# A minibinder against a bacterial DUF3558 domain-containing protein

The target is a DUF3558 domain-containing protein from Bacteria, possibly one domain of it.

Target sequence: MRYSHATAIALTMLIAVSAQAQQTDPHKLRDMLTGDSKGSAASNPQCKLFTPTEVATYVGVPVGPGENAAGGSGCSWHDSDYEASVTVTVVPPNYFPEPKLVKGFKRLPDVGSRGWVAPDDGWSAGALVQDVAIVVGISGKTATEPSAVRLLQEVIKRRAR

Starting design, the first incumbent: MKLKDILEFLIFLRSQVIQMLAAVRKRPKNGKEIKKKLKDMNDDLLVYIAVIKAEIKEEEENQ

The structures described here are computer models, and every verdict on binding is likewise computed from a modelled interface, not measured.

Round 1. The replacements were L3A and R25L, both in the binder's helix 1. L3 had no steady contact with the target, whereas R25 formed salt bridges with target D121 and a hydrogen bond to S139. Predicted binding was reduced, and the incumbent stayed. The variant could not be placed reliably, so its new contacts are unknown. Leucine has neither the charge nor the polarity to replace what R25 did, a likely part of the loss.

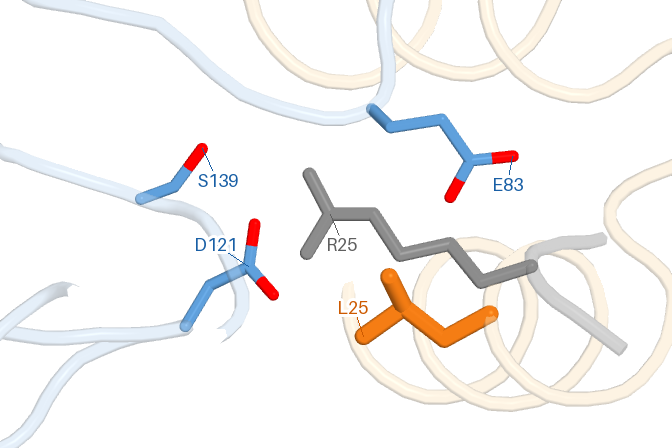
R25L with the old side chain in gray, the new one in orange and target residues E83, D121 and S139 in blue, the variant laid onto the earlier pose. Here and below, any dashes link polar atoms that lie close in one sampled model; only those that persist from model to model count as bonds in the text.

Round 2. R25E was tried with K35R. R25 still paired with D121 and S139; K35, in helix 2, lay against target Y82 and formed a salt bridge with E83. The variant was predicted to bind more weakly, and neither replacement was kept. Its pose was also uncertain. Glutamate would put a negative charge near the target's acidic D121, probably causing repulsion; K35R keeps its charge, and its share cannot be separated.

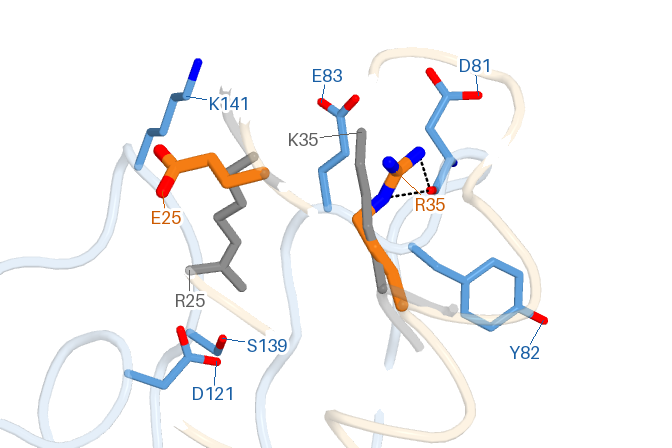
R25E and K35R beside target residues Y82, E83, D121 and S139.

Round 3. Here I6Y in helix 1 was joined by D44N in helix 2. I6 had no steady target contact, and D44 only grazed A70. The modelled interaction became much stronger, and both replacements were carried forward. Y6 now lay against target T24 and L29, while N44 made hydrogen bonds to the backbone of M32 and A70. The binder also shifted, and Y48 lost its hydrogen bonds to the backbone of M32 and L33. A plausible reason is that two nearly idle positions gained contacts, though the pair was never split.

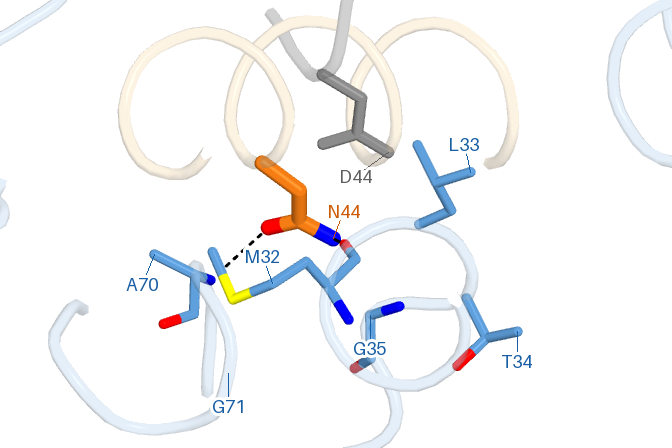
D44N beside target residues M32, L33, A70 and G71.

Round 4. R25V and E55K were introduced together. In the new incumbent, R25 made hydrogen bonds to the backbone of Y82 and E83 as well as its salt bridge with D121; E55, in helix 2, formed a salt bridge with target K28. Predicted affinity fell sharply, and the incumbent was retained. No dependable pose emerged. Valine cannot form a salt bridge, and lysine at 55 would face K28 with a like charge, so lost or reversed electrostatics may explain the drop.

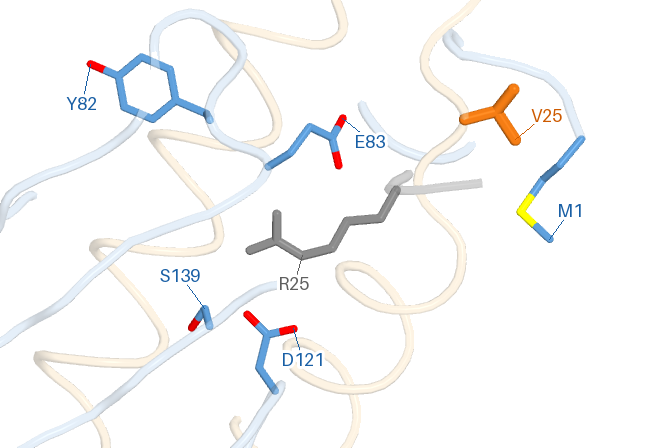
R25V near target residues Y82, E83, D121 and S139, the variant laid onto the earlier pose.

Round 5. Two helix 2 residues changed: Y48I and A50F. Y48 rested on target K28, L29 and M32, and the small A50 sat against Y95 and P97. The variant was predicted to bind far more weakly, so both original residues stayed. Its contacts could not be modelled with confidence. The larger phenylalanine may not fit where alanine did, but the loss of the tyrosine is an equally open explanation.

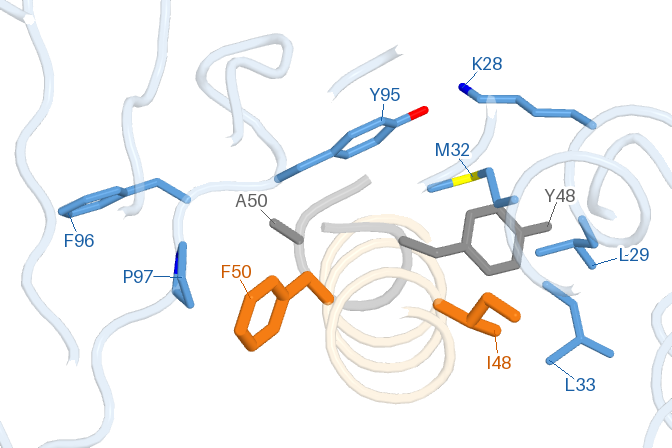
Y48I and A50F beside target residues L29, M32, Y95 and P97.

Round 6. R27F, in the loop between the helices, was paired with K36V in helix 2. R27 touched target Y3, and K36 lay along Y82. Predicted binding was greatly reduced, and the incumbent held. F27 had no steady contact; V36 still reached Y82, but R25 lost its hydrogen bond to that residue's backbone. Removing two positive charges from a binder facing several acidic target residues may have contributed.

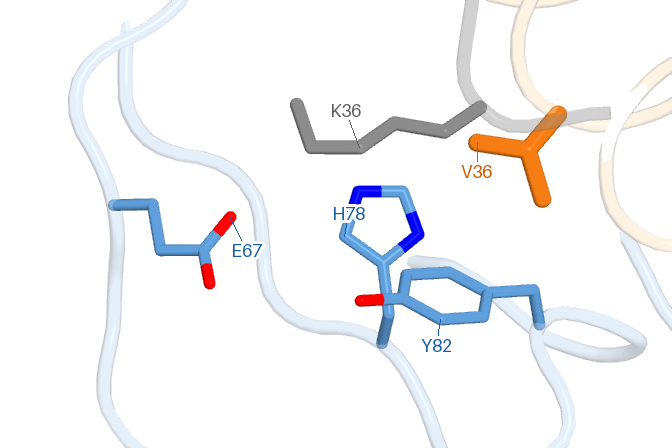
K36V beside target residues E67, H78 and Y82.

Round 7. The replacements L21F, in helix 1, and K32R, in helix 2, came next. L21 lay against D121, while K32 touched D81 and formed a salt bridge with it. The modelled interaction weakened markedly, and neither change was adopted. The new pose was unreliable. Because arginine preserves the positive charge, charge alone does not explain this result, and the contacts leave the cause open.

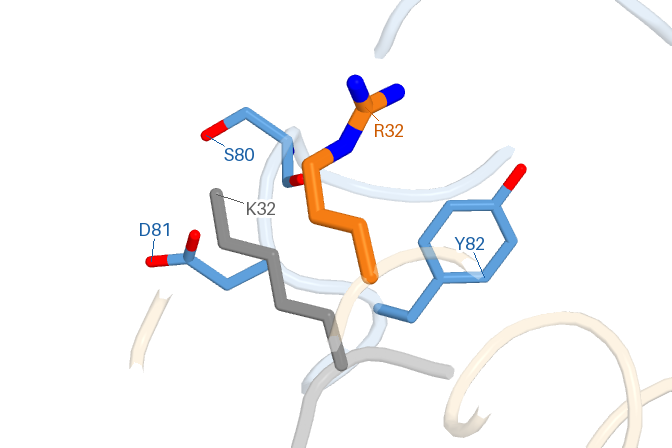
K32R beside target residues S80, D81 and Y82.

Round 8. This variant combined I34L and N44W, both in helix 2. I34 touched target Y3; N44 made hydrogen bonds to the backbone of M32 and A70 and lay against M32. A large rise in predicted affinity followed, and both replacements joined the incumbent. W44 kept the hydrogen bond to the backbone of M32 and covered both M32 and L33, while L34 had no steady contact. K35 gained a hydrogen bond to the backbone of D81, although K32 lost its salt bridge there. The broad, largely nonpolar tryptophan probably suits M32 and L33, but I34L was not tested separately.

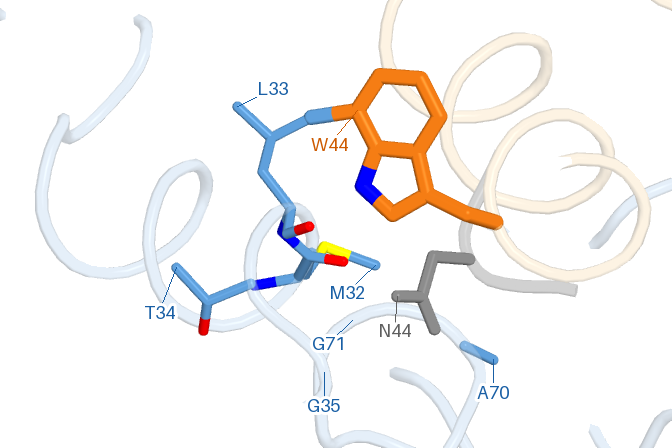
N44W beside target residues M32, L33, A70 and G71.

Round 9. R25K was combined with W44D. R25 held the backbone of Y82 and E83 and formed a salt bridge with D121; W44 covered M32 and L33. The variant was expected to bind much more weakly, leaving the incumbent in place. No trustworthy pose was available. Aspartate is small and charged, a poor substitute for an aromatic side chain beside M32 and L33, which may account for much of the loss; the effect of R25K remains unresolved.

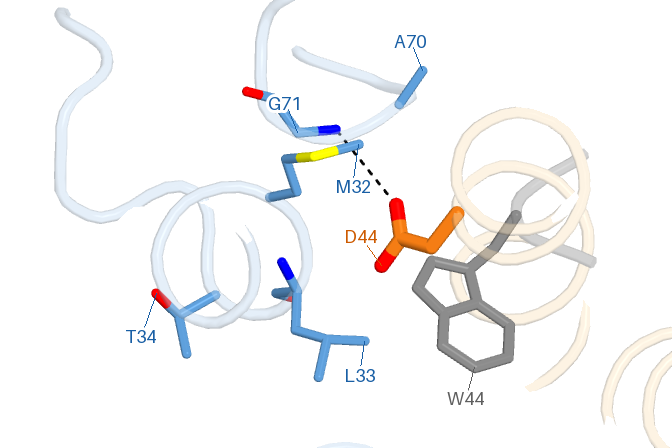
W44D beside target residues M32, L33, A70 and G71.

Round 10. Two lysines in helix 2 were replaced, K36F and K39M. K36 lay along Y82, as did K39, which also made a hydrogen bond to S139. Predicted binding dropped steeply, and both lysines were kept. The variant's contacts remained uncertain. Neither newcomer carries a positive charge, and methionine is poorly suited to replace lysine's hydrogen bond, a reasonable but unproven explanation.

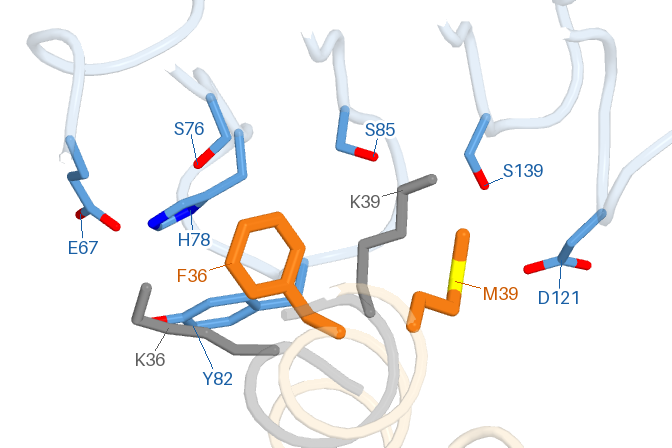
K36F and K39M beside target residues E67, Y82, S85 and S139.

Round 11. R27N in the loop accompanied D43H in helix 2. R27 no longer had a steady target contact; D43 made a hydrogen bond to T87 and lay against it. The modelled interaction was far weaker, and the incumbent survived. H43 instead made a hydrogen bond to T89 and touched both threonines, as the binder shifted. R25 gained contacts with E83 and S139 but lost the backbone of Y82, and K29 lost its salt bridge with D81. Histidine's different size and charge may have disturbed the fit, since contacts were exchanged rather than simply lost.

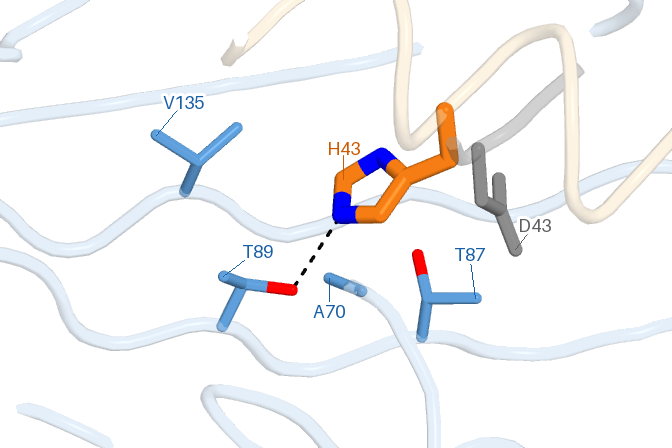
D43H beside target residues A70, T87, T89 and V135.

Round 12. R27N returned, this time with K32H. R27 again had no steady contact, while K32 made a hydrogen bond to the backbone of S80 and lay against D81. Predicted affinity fell, and neither replacement was accepted. H32 moved to Y82, giving up both former contacts; histidine is shorter than lysine and usually less positively charged, which may make it a weaker partner for this acidic stretch.

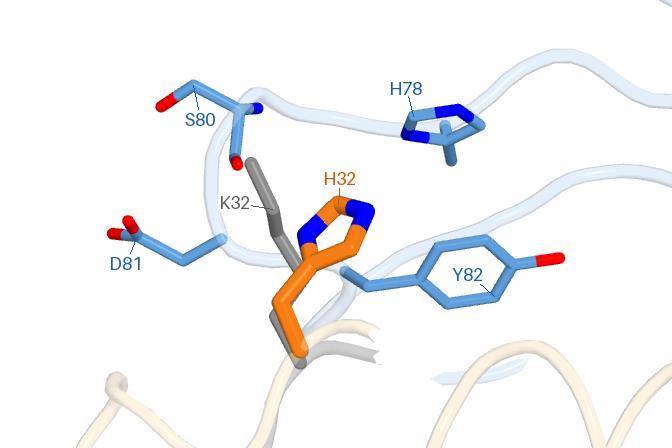
K32H beside target residues S80, D81 and Y82, the old binder laid onto the new pose.

Round 13. W44A and E55M were tested in helix 2. W44 covered M32 and L33 and held the backbone of M32; E55 only grazed T24. The variant was predicted to bind more weakly, so tryptophan and glutamate remained. A44 still touched M32 and L33 but lost the hydrogen bond, and M55 merely grazed T24. The much smaller side chain at 44 probably offers less contact, even though Y6 and L45 picked up new neighbors in V17 and L33.

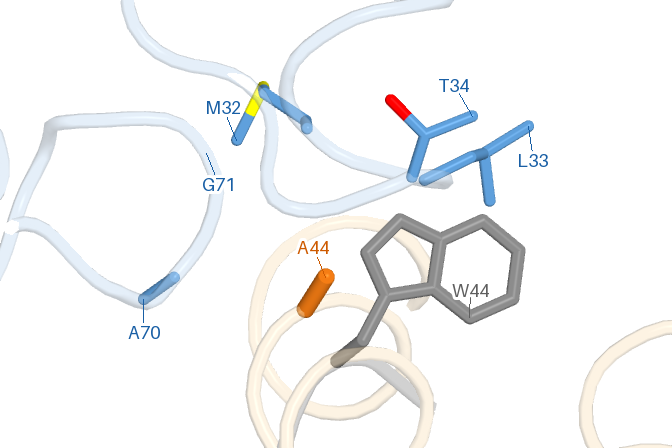
W44A beside target residues M32, L33, A70 and G71.

Round 14. K32R was tried again, now with D40T, also in helix 2. K32 held the backbone of S80 and lay against D81; D40 grazed Y82. Predicted binding was reduced, and the incumbent was unchanged. R32 kept K32's contacts and added Y82, and T40 reached target T34, yet D43 lost its packing against T87. The added contacts do not explain the weaker prediction.

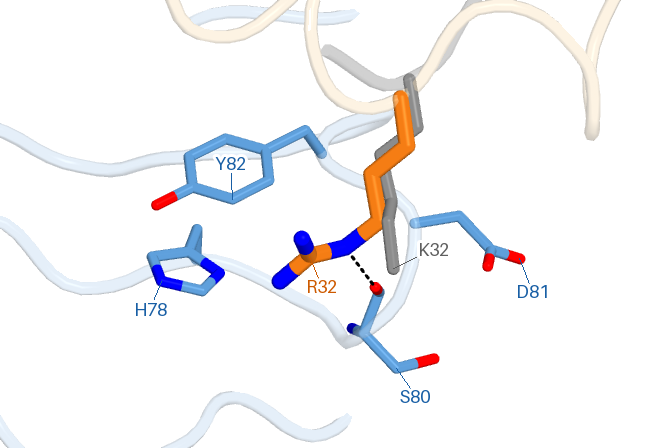
K32R beside target residues S80, D81 and Y82, the old binder laid onto the new pose.

Round 15. R14I in helix 1 was paired with D43L in helix 2. R14 formed a salt bridge with D120, and D43 made a hydrogen bond to T87. Predicted affinity declined by a large margin, and both polar residues were retained. The resulting pose was unclear. Isoleucine and leucine can supply neither the salt bridge nor the side-chain hydrogen bond, a likely source of the loss.

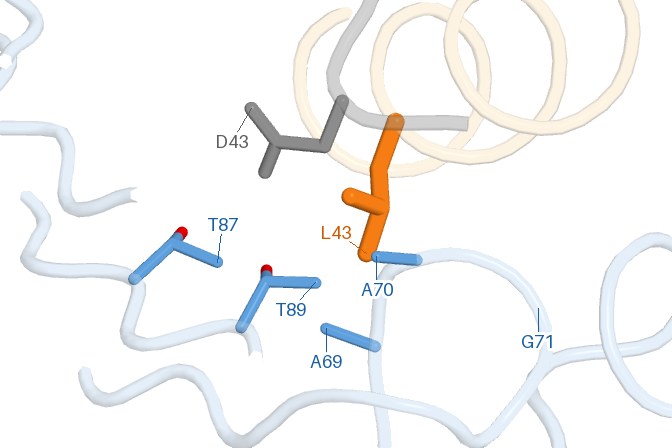
D43L beside target residues A70, T87 and T89, the variant laid onto the earlier pose.

Round 16. K35R was combined with L46V in helix 2. K35 held the backbone of D81 and formed a salt bridge with E83, while L46 lay against P97 and P99. The variant was predicted to bind much less tightly, and the incumbent stood. R35 kept those contacts and added others with Y82, but V46 lost P99. The binder shifted, R25 lost the backbone of Y82, and N42 lost D120. Arginine's greater bulk may have unsettled neighboring contacts, though the shorter valine could also be responsible.

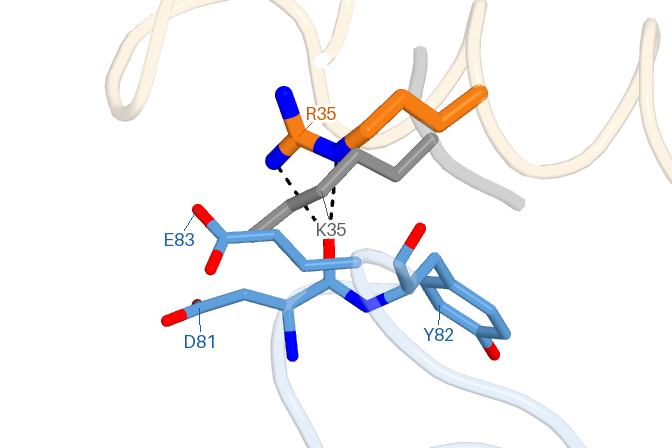
K35R beside target residues D81, Y82 and E83.

Round 17. K39F and E55D were the next pair. K39 lay against Y82 and made a hydrogen bond to S139; E55 grazed T24. The modelled interaction became far weaker, and neither replacement was kept. F39 touched H78, Y82 and S85 but gave up S139, and D55 had no steady contact. R25 and N42 also lost hydrogen bonds to the backbone of Y82 and to D120. More aromatic contact apparently did not compensate for the lost polar ones.

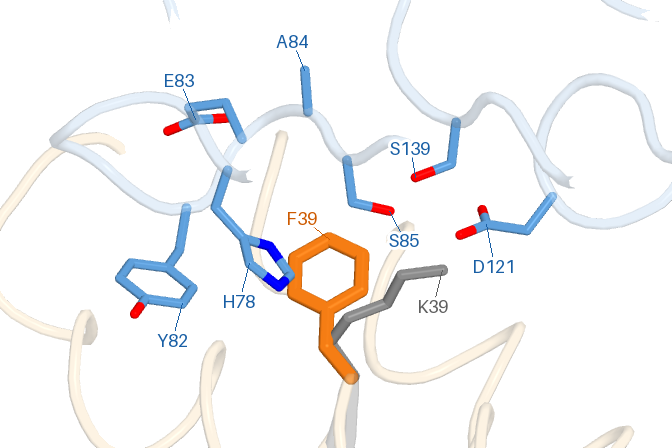
K39F beside target residues H78, Y82, S85 and S139, the old binder laid onto the new pose.

Round 18. A50F reappeared, joined by A54Y farther along helix 2. A50 sat against Y95 and P97, and A54 against Y95. Predicted binding was again greatly reduced, and both alanines stayed. F50 touched F96, P97 and E98, losing Y95, while Y54 touched N94 and Y95. D43 also lost its packing against T87. Two bulky side chains probably disturbed a close fit that the alanines allowed.

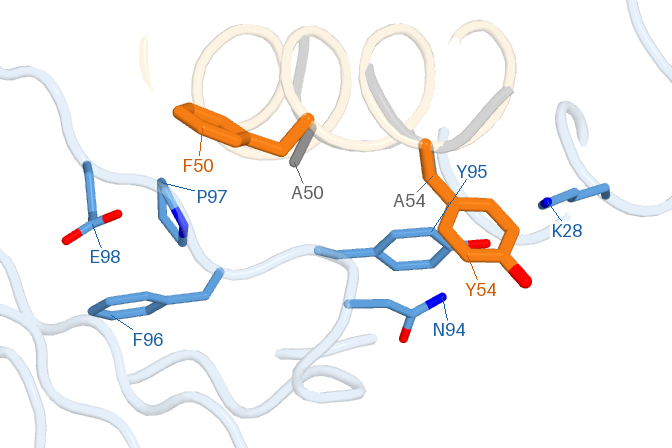
A50F and A54Y beside target residues N94, Y95, F96 and P97, the old binder laid onto the new pose.

Round 19. V47E and E58V altered two more helix 2 positions. V47 lay against M32 and V91; E58 had no steady target contact. The variant was predicted to bind far more weakly, and the incumbent remained. Its pose was not dependable. A charged glutamate is ill suited to the nonpolar side chains of M32 and V91, the likeliest reason visible in the contacts.

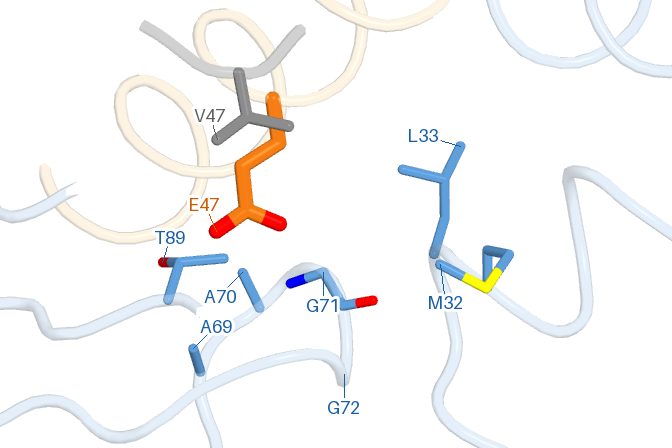
V47E beside target residues M32, L33, A70 and T89.

The overall best was therefore the incumbent from round 8, carrying I6Y, I34L and N44W (position 44 having passed from D to N to W), with predicted binding far stronger than at the start.

Final design: MKLKDYLEFLIFLRSQVIQMLAAVRKRPKNGKELKKKLKDMNDWLLVYIAVIKAEIKEEEENQ

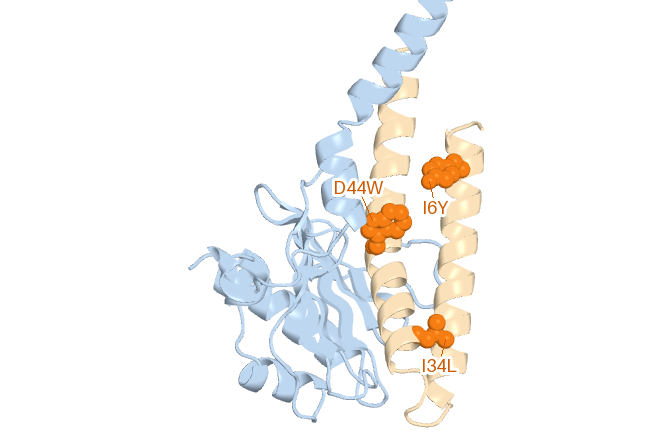
The whole final complex, with the target in pale blue, the binder in pale orange and the side chains that differ from the start as orange spheres.

What this target wants from a binder, so far as the predictions show, is a positively charged patch beside a compact nonpolar one. Toward the target's acidic D81, E83, D120 and D121, the predictions favor arginine at binder positions 14 and 25 and lysine at 32, 35, 36 and 39. Charge is not the whole requirement: K32R and K35R each accompanied weaker predictions twice, and R25K did so once, always alongside another change. Nonpolar replacements at 14, 25, 36 and 39 also fared poorly, as did glutamate at 25.

Near M32 and L33, the predictions favor a large aromatic at 44, where tryptophan outlasted alanine and aspartate, and a nonpolar residue such as valine at 47. Tyrosine at 6 arrived with a large predicted gain, but its own share is unknown. D43 is best left as a small acidic partner for T87. Alanine suits positions 50 and 54 near Y95 and P97; bulky aromatics there are best avoided. Since every round changed two residues, these remain preferences to test one at a time, not settled rules.